The chemical problem at this site is that charged and greasy side chains share one surface. The target, small ribosomal subunit protein bS6 from Actinomycetota, presents beta strands and neighbouring helices where acidic and basic residues sit among aliphatic and aromatic ones. Covering the nonpolar parts also takes water away from the charges, and a binder has to make up that cost.

Target sequence: MRRYEMMIIVTDTLEEEAAVAAFDRAKDILAQQGGTLLDEAWWGRRKLAYEINKRDFGYYGVLDFEGTSEAVAELERLLKISDDIVRFKTVRPEIRVRASA

Starting nanobody (VHH): QVQLQESGGGLVQPGGSLRLSCAASGFTFGNFAMSWVRQAPGEGREWVSRIGRDGSYIYYADSVKGRFTIARDNVKNTLYLLMDSLKSDDTAVYYCARYGLDFETMELFYYWGQGTQVTVSS

Predicted starting complex, target first:
Amino acid sequence: MRRYEMMIIVTDTLEEEAAVAAFDRAKDILAQQGGTLLDEAWWGRRKLAYEINKRDFGYYGVLDFEGTSEAVAELERLLKISDDIVRFKTVRPEIRVRASA
Amino acid sequence: QVQLQESGGGLVQPGGSLRLSCAASGFTFGNFAMSWVRQAPGEGREWVSRIGRDGSYIYYADSVKGRFTIARDNVKNTLYLLMDSLKSDDTAVYYCARYGLDFETMELFYYWGQGTQVTVSS
């Protein structure tokens, strides 16, 4: 079990309710794979950086969780094949229970 | 701007109770999981409890499980921590925390309030 942080960008072609639902499905997949959610954030519709994909906007959500590498791989696999997910990025933050800003 | 303001701390005897509140403003409160984090003198910060956006996915540290209750009111934009059966080990500054992302650097961080002191002494 390791701590991961995953940023998920959902297409801005969806209404926000549908975009939130896409983000929430990622939480369900994580739970089904035995992961433990530690934090979550939905930033809503935001302007994208140029280098990401040249689109102006997307919906940003973040999951902060503990899980196995297998759980992360399965979540990433499902996100990769989803038509609604523009991009995701998974990082392993510093291994400290008390992350800080 | 994001603002978090904790309140409700104080001095109590062992076995006592306190109710902490965190008033949130400057963001859509219901879009974020929230946490209570404490820091005892000379120690690092310890995550005490977490609660998901809609009140689901509740977590408690083993040291407080069964004694503390986290709750949120997304209409009033307020996070709560009900603390019962307090022990001297619970003495700390208690912060509420919200997850954050710097979109220019893609760095993850937390917003914190100023904290509220809880002191449990006989």

All the structures and binding effects described here come from computation, and none has been measured. Numbering runs sequentially along each chain, with no antibody scheme. Edits are always to the binder, and each mutant is compared with the parent, meaning the best design so far.

## Mutant 1: Ala33 to Gly

Scoring Ala33 to Gly against the target places it above the parent in predicted binding. In CDR1, Ala33 rests against target Asp39 and Glu40 and makes a backbone-to-backbone hydrogen bond with Glu40. Glycine gives up the packing but keeps the bond, so the methyl group may have been crowding the strand. This mutant becomes the parent.

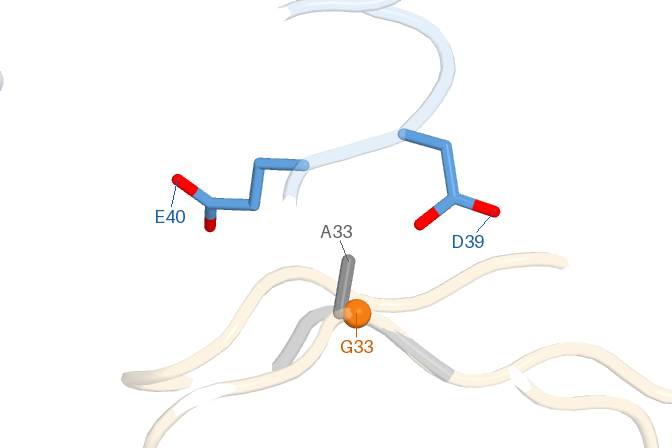
Ala33 to Gly beside target Asp39 and Glu40, with the old side chain in gray, the new residue in orange and target residues in blue. These views use one predicted model apiece and draw its polar contacts as dashes; the description keeps to bonds found in a majority of the models.

## Mutant 2: Arg53 to Gln, Phe103 to Arg

Consider Arg53 to Gln with Phe103 to Arg. Predicted affinity is sharply lowered, and no reliable complex emerges. In the parent, Arg53 of CDR2 forms salt bridges with target Asp24 and Glu40, while Phe103 of CDR3 lies against target Trp43, Arg46 and Tyr60. Losing either the charge or the ring could be responsible.

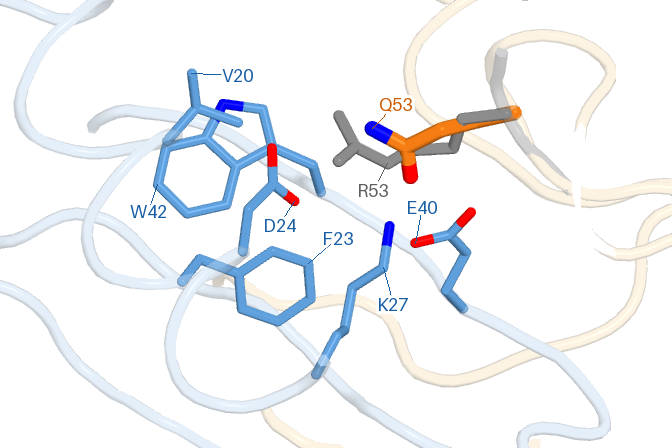
Arg53 to Gln, overlaid on the parent's pose, near target Asp24, Lys27 and Glu40.

## Mutant 3: Gly33 to His, Arg53 to Ser

So, Gly33 to His plus Arg53 to Ser versus the parent: the mutant is predicted to bind far more weakly, and its placement is uncertain. Histidine adds bulk where the binder backbone meets target Glu40, and serine cannot replace arginine's salt bridges. Both are plausible causes, and this pair cannot separate them.

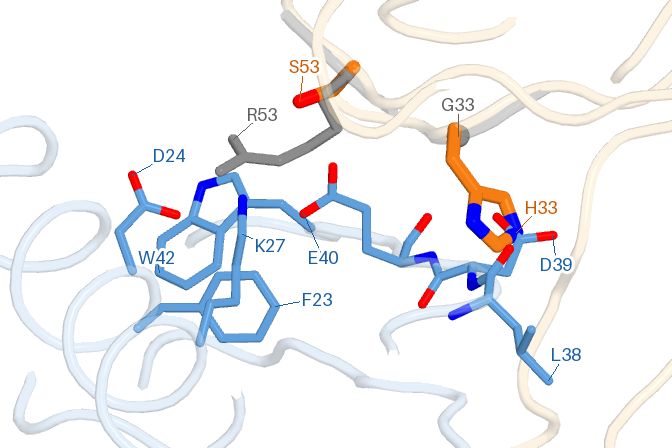
Gly33 to His and Arg53 to Ser, overlaid on the parent's pose, near target Asp24, Asp39 and Glu40.

## Mutant 4: Arg53 to Tyr

Checked in silico, Arg53 to Tyr looks like a major downgrade, with no trustworthy binding pose. Here position 53 changes alone. Tyrosine is large and can hydrogen bond, but it is neutral, which suggests that target Asp24 and Glu40 need a positive partner even with target Lys27 nearby.

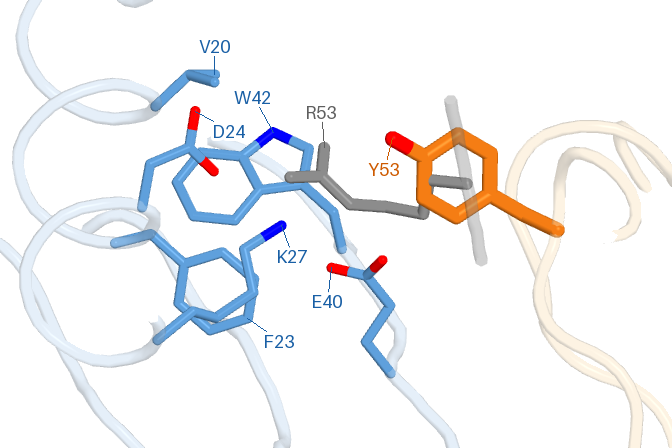
Arg53 to Tyr among target Phe23, Asp24, Lys27, Glu40 and Trp42.

## Mutant 5: Tyr57 to Phe

Computed scoring puts Tyr57 to Phe above the parent. This CDR2 ring already contacts target Leu37, Leu38 and Glu40, and without its hydroxyl it also reaches Asp39. Elsewhere, binder Tyr99 gains a hydrogen bond to target Asp64, while binder Asn31 loses one to the backbone of target Trp42. The less polar ring probably settles better beside the leucines. Phe57 is carried forward.

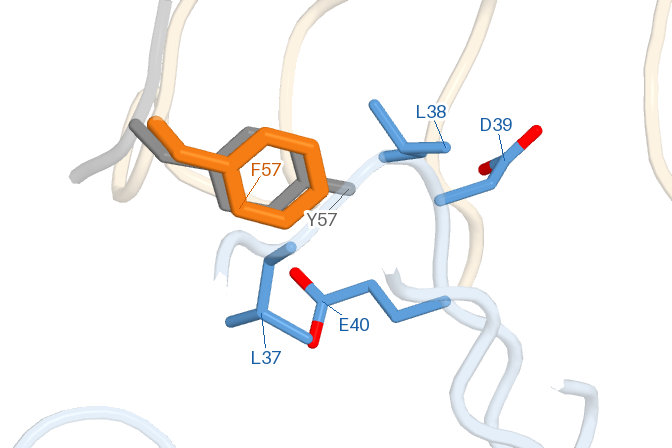
Tyr57 to Phe against target Leu37, Leu38, Asp39 and Glu40.

## Mutant 6: Phe103 to Tyr

Take Phe103 to Tyr. Relative to the parent, modelled affinity is lowered. Tyrosine keeps contact with target Arg46 and hydrogen bonds to it, but loses the packing against target Trp43 and Tyr60. An extra hydrogen bond, made in competition with water, apparently does not repay the lost aromatic contacts.

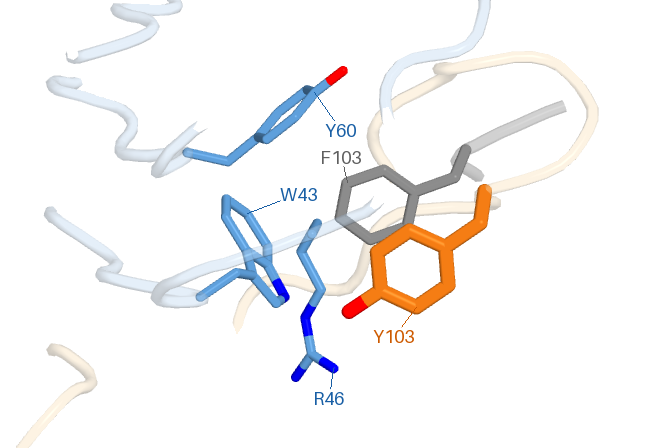
Phe103 to Tyr with target Trp43, Arg46 and Tyr60.

## Mutant 7: Phe32 to Tyr

Phe32 to Tyr versus the parent: the mutant is expected to bind much more weakly. Either ring at this CDR1 position sits against target Ala41 and Trp43, so the contacts do not explain the drop. One possibility is that the hydroxyl loses water without finding a partner.

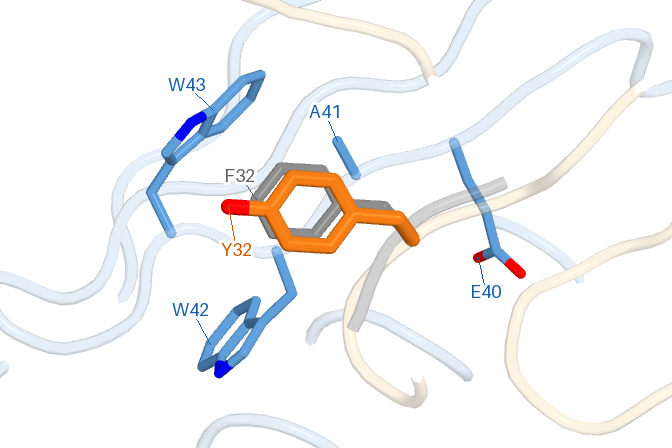
Phe32 to Tyr beside target Glu40, Ala41, Trp42 and Trp43.

## Mutant 8: Met106 to Trp

In silico, Met106 to Trp looks like a wash. Both side chains reach from CDR3 to target Met7 and Tyr60. Binder Leu108 gains a backbone hydrogen bond with target Arg96, and binder Tyr110 a hydrogen bond to target Arg3, without a clear net benefit. There seems to be room for bulk here but little reward, and the parent keeps Met106.

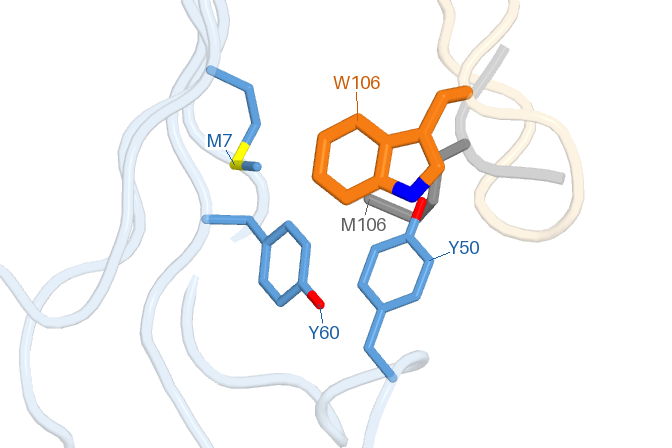
Met106 to Trp near target Met7, Tyr50 and Tyr60.

## Mutant 9: Tyr99 to Leu, Phe109 to Asp

Scoring Tyr99 to Leu with Phe109 to Asp places this CDR3 pair above the parent in predicted binding. Tyr99 hydrogen bonds to target Glu5 and Asp64 and lies across Asp39, Glu40 and Ala41, whereas leucine makes purely nonpolar contact with target Ala41 and Val62. Phe109 leans on target Arg96 and Arg98, while aspartate only grazes Arg96. Binder Arg50 also gains a hydrogen bond to the backbone of target Leu38.

Leucine may fit the nonpolar patch better, or a negative charge may suit the nearby arginines, but neither edit can take the credit alone. Both go into the parent.

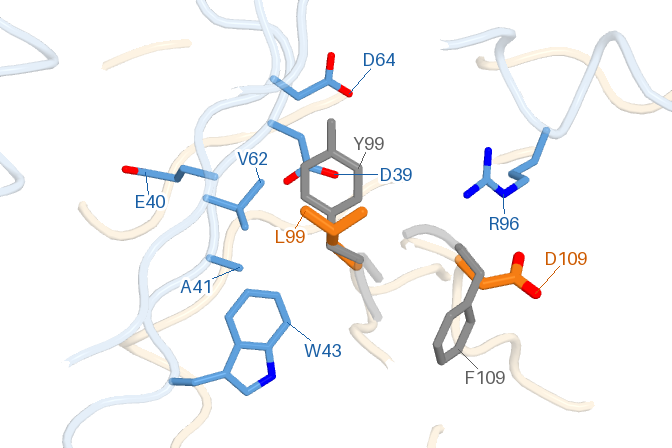
Tyr99 to Leu and Phe109 to Asp with target Ala41, Val62, Asp64 and Arg96.

## Mutant 10: Phe32 to His, Met106 to Glu

Consider Phe32 to His with Met106 to Glu. Computed affinity is lowered relative to the parent. His32 still touches target Ala41 and Trp43. Glu106 keeps target Met7 and trades Tyr60 for a salt bridge with target Arg87. Binder Leu101 picks up Tyr60, and binder Leu108 loses its backbone hydrogen bond to target Arg96. Putting polar groups on greasy surfaces may cost more than the salt bridge returns.

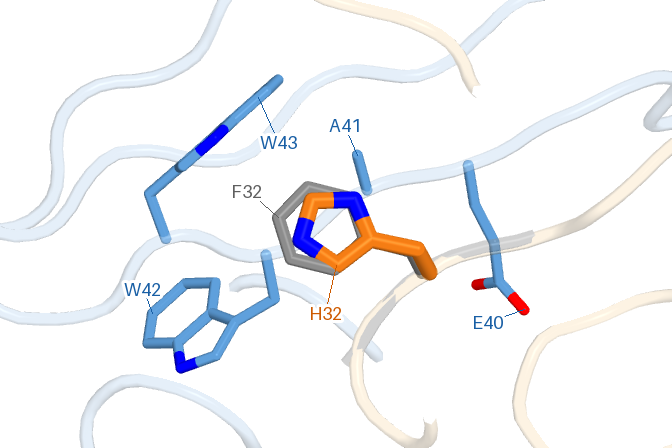
Phe32 to His beside target Ala41 and Trp43.

## Mutant 11: Ser35 to Phe

So, Ser35 to Phe versus the parent: predicted binding is far weaker. This CDR1 residue only brushes target Asp39, before and after. However, binder Arg50 loses its hydrogen bond to the backbone of target Leu38, and binder Tyr110 loses its bond to Asp39. The large ring probably does its damage by displacing neighbours within the binder.

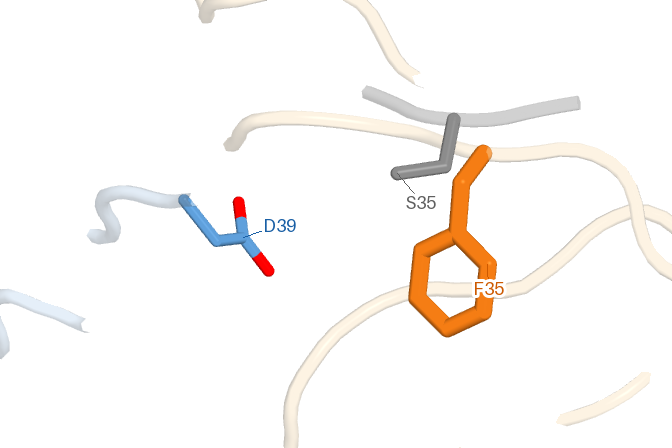
Ser35 to Phe near target Asp39.

## Mutant 12: Phe103 to Arg

Checked computationally, Phe103 to Arg looks like a severe downgrade. Arginine keeps contact with target Tyr60 but loses Trp43 and brings a positive charge close to target Arg46. The backbone bond from binder Leu108 to target Arg96 also goes. Repulsion on top of lost aromatic packing is the likely explanation.

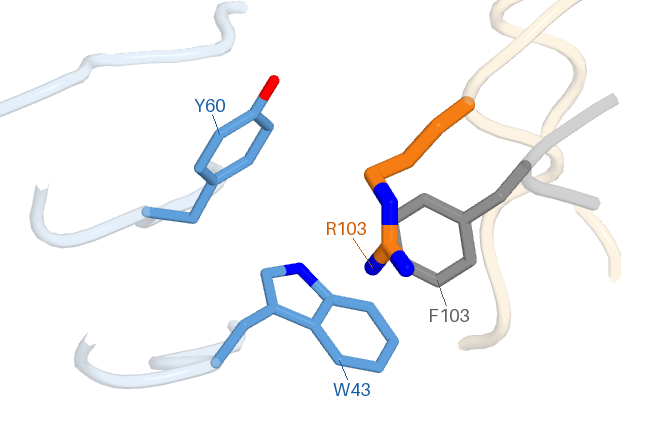
Phe103 to Arg near target Trp43 and Tyr60, with the parent overlaid on the mutant's pose.

## Mutant 13: Arg50 to Gly, Tyr110 to Ala

The calculation ranks Arg50 to Gly with Tyr110 to Ala far below the parent, and cannot settle on a bound arrangement. In the parent, Arg50 of CDR2 contacts target Leu38 and bonds to its backbone, while Tyr110 of CDR3 bonds to target Asp39 and rests on Arg96. Such short replacements cannot span those gaps, so at least one of the original side chains appears important.

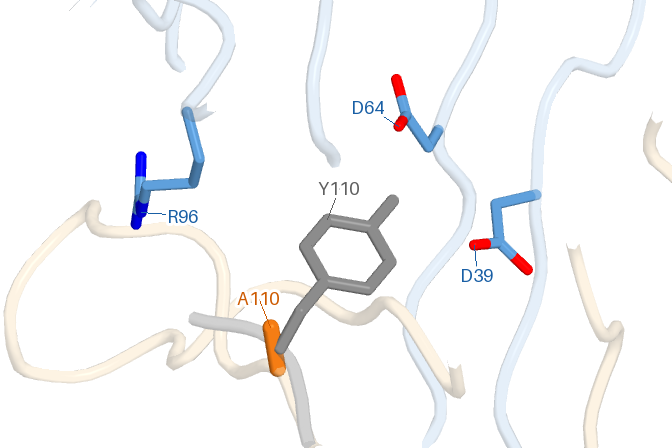
Tyr110 to Ala, overlaid on the parent's pose, near target Asp39, Asp64 and Arg96.

## Mutant 14: Gly100 to Arg, Phe103 to Leu

Take Gly100 to Arg with Phe103 to Leu, both in CDR3. Expected affinity is lowered. Position 100 hardly meets target Trp43 either way, while Leu103 holds none of phenylalanine's contacts steadily. Binder Leu99 gains contact with target Glu40, and binder Leu108 loses its backbone bond to target Arg96. The missing ring is a reasonable suspect, though the new arginine may contribute.

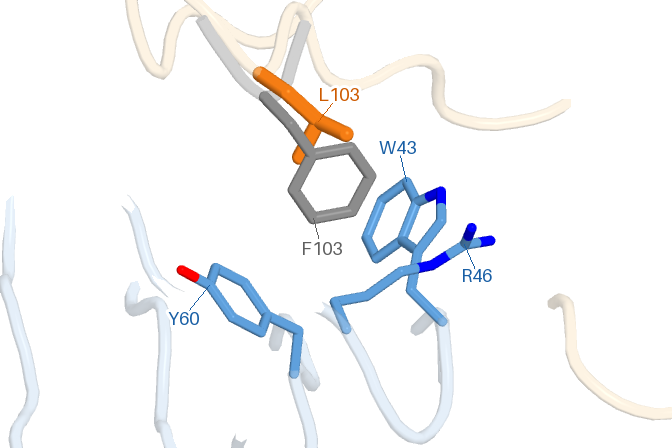
Phe103 to Leu with target Trp43, Arg46 and Tyr60.

## Mutant 15: Asp54 to Arg, Gly100 to Trp

Asp54 to Arg plus Gly100 to Trp versus the parent: modelled binding is much weaker. Position 54 in CDR2 has no lasting target contact in either form. Trp100 reaches target Arg98, as do binder Asp109 and Trp112, and Asp109 also settles against target Arg96. Meanwhile, binder Arg50 loses its bond to the backbone of target Leu38. The added contacts may come with distorted loops, but the size of the drop is not clearly explained.

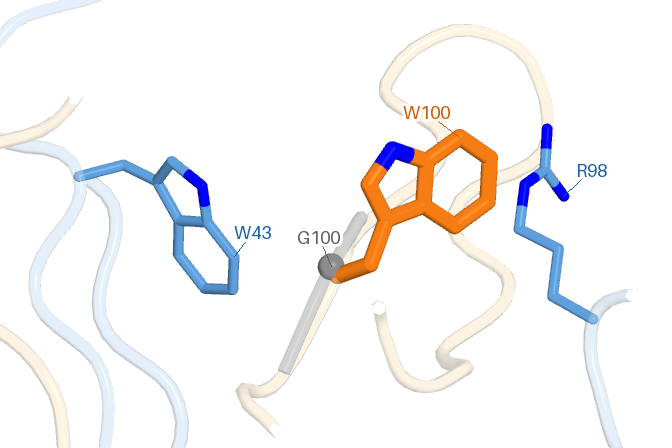
Gly100 to Trp with target Trp43 and Arg98.

## Mutant 16: Arg53 to Ser, Phe103 to Tyr

In silico, Arg53 to Ser with Phe103 to Tyr looks like a large downgrade, and there is no dependable complex to inspect. Serine removes the charge that pairs with target Asp24 and Glu40, and Tyr103 was already unfavorable alone. The pose becomes uncertain here just as it does in the earlier mutants lacking Arg53.

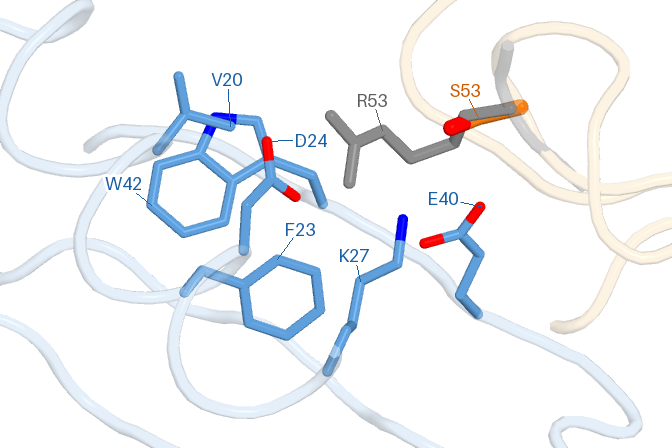
Arg53 to Ser, overlaid on the parent's pose, near target Asp24, Lys27 and Glu40.

## Mutant 17: Phe32 to Tyr

Scoring Phe32 to Tyr, now alongside Leu99 and Asp109, places it below the parent in predicted binding, though less drastically than in mutant 7. The ring still contacts target Ala41 and Trp43, and binder Trp112 gains contact with target Arg98. Again the contacts give no reason for the loss, but the hydroxyl is disfavored in both backgrounds.

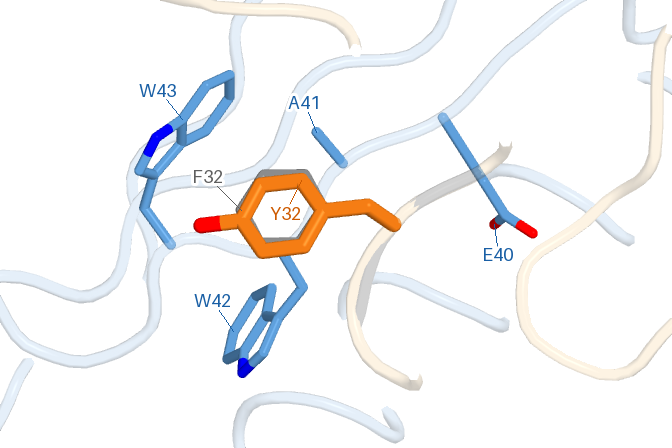
Phe32 to Tyr next to target Ala41 and Trp43.

## Mutant 18: Phe57 to Tyr, Phe103 to Leu

Consider Phe57 to Tyr with Phe103 to Leu. Predicted affinity is greatly lowered. Of the target stretch from Leu37 to Glu40, Tyr57 retains only Leu37. Leu103 touches target Tyr60 but misses Trp43 and Arg46. Packing thins at both positions, and each probably contributes.

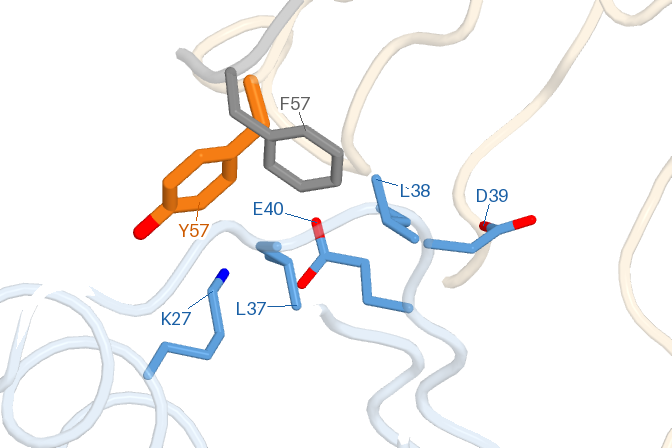
Phe57 to Tyr with target Lys27, Leu37, Leu38, Asp39 and Glu40.

## Mutant 19: Leu99 to Gly

So, Leu99 to Gly versus the parent: the mutant is computed to bind far more weakly and cannot be placed with confidence. Removing the side chain that covers target Ala41 and Val62 probably leaves a cavity, and glycine may also loosen CDR3.

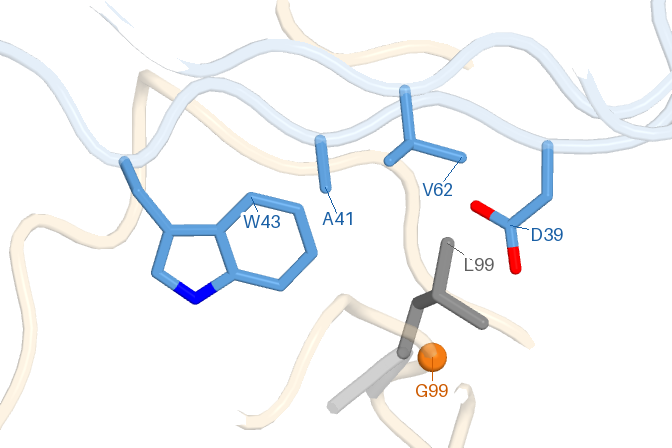
Leu99 to Gly, overlaid on the parent's pose, near target Ala41, Trp43 and Val62.

## What this target wants

The best design is mutant 9, which carries Ala33 to Gly, Tyr57 to Phe, Tyr99 to Leu and Phe109 to Asp. It is predicted to bind far better than the start, with a confidently modelled interface.

Final sequence: QVQLQESGGGLVQPGGSLRLSCAASGFTFGNFGMSWVRQAPGEGREWVSRIGRDGSFIYYADSVKGRFTIARDNVKNTLYLLMDSLKSDDTAVYYCARLGLDFETMELDYYWGQGTQVTVSS

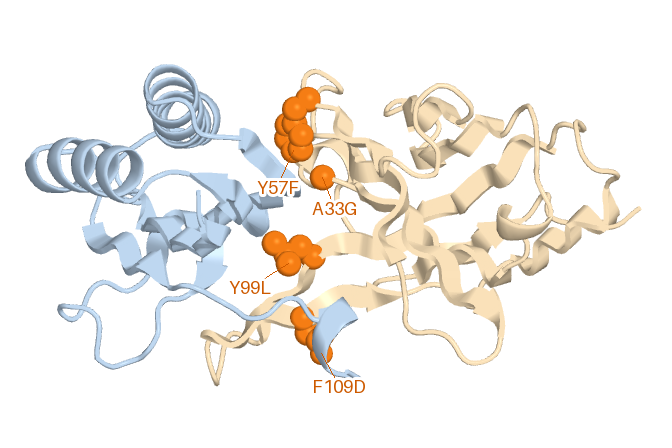
The whole final complex, with the target in pale blue, the binder in pale orange and side chains that differ from the start as orange spheres.

The predictions favor a binder whose CDR1 backbone pairs with the target strand, Asn31 with target Trp42 and a compact Gly33 with target Glu40. They also favor arginine at binder position 53, bridging target Asp24 and Glu40.

Around these polar anchors, nonpolar side chains do best: Phe32 on target Ala41 and Trp43, Phe57 along target Leu37 to Glu40, Leu99 on target Ala41 and Val62, and Phe103 against target Trp43, Arg46 and Tyr60. Binder position 106 accepts methionine or tryptophan. Binder Arg50 and Tyr110 are worth keeping for their hydrogen bonds, although they are only tested together, and the separate value of Asp109 is unknown.

On the binder, the predictions argue against neutralizing position 53, adding hydroxyls to the rings at 32, 57 or 103, putting a positive charge at 103, emptying position 99 or adding bulk at 35. Larger residues at 33 and 100 also fare poorly, though His33, Arg100 and Trp100 each appear only alongside another edit.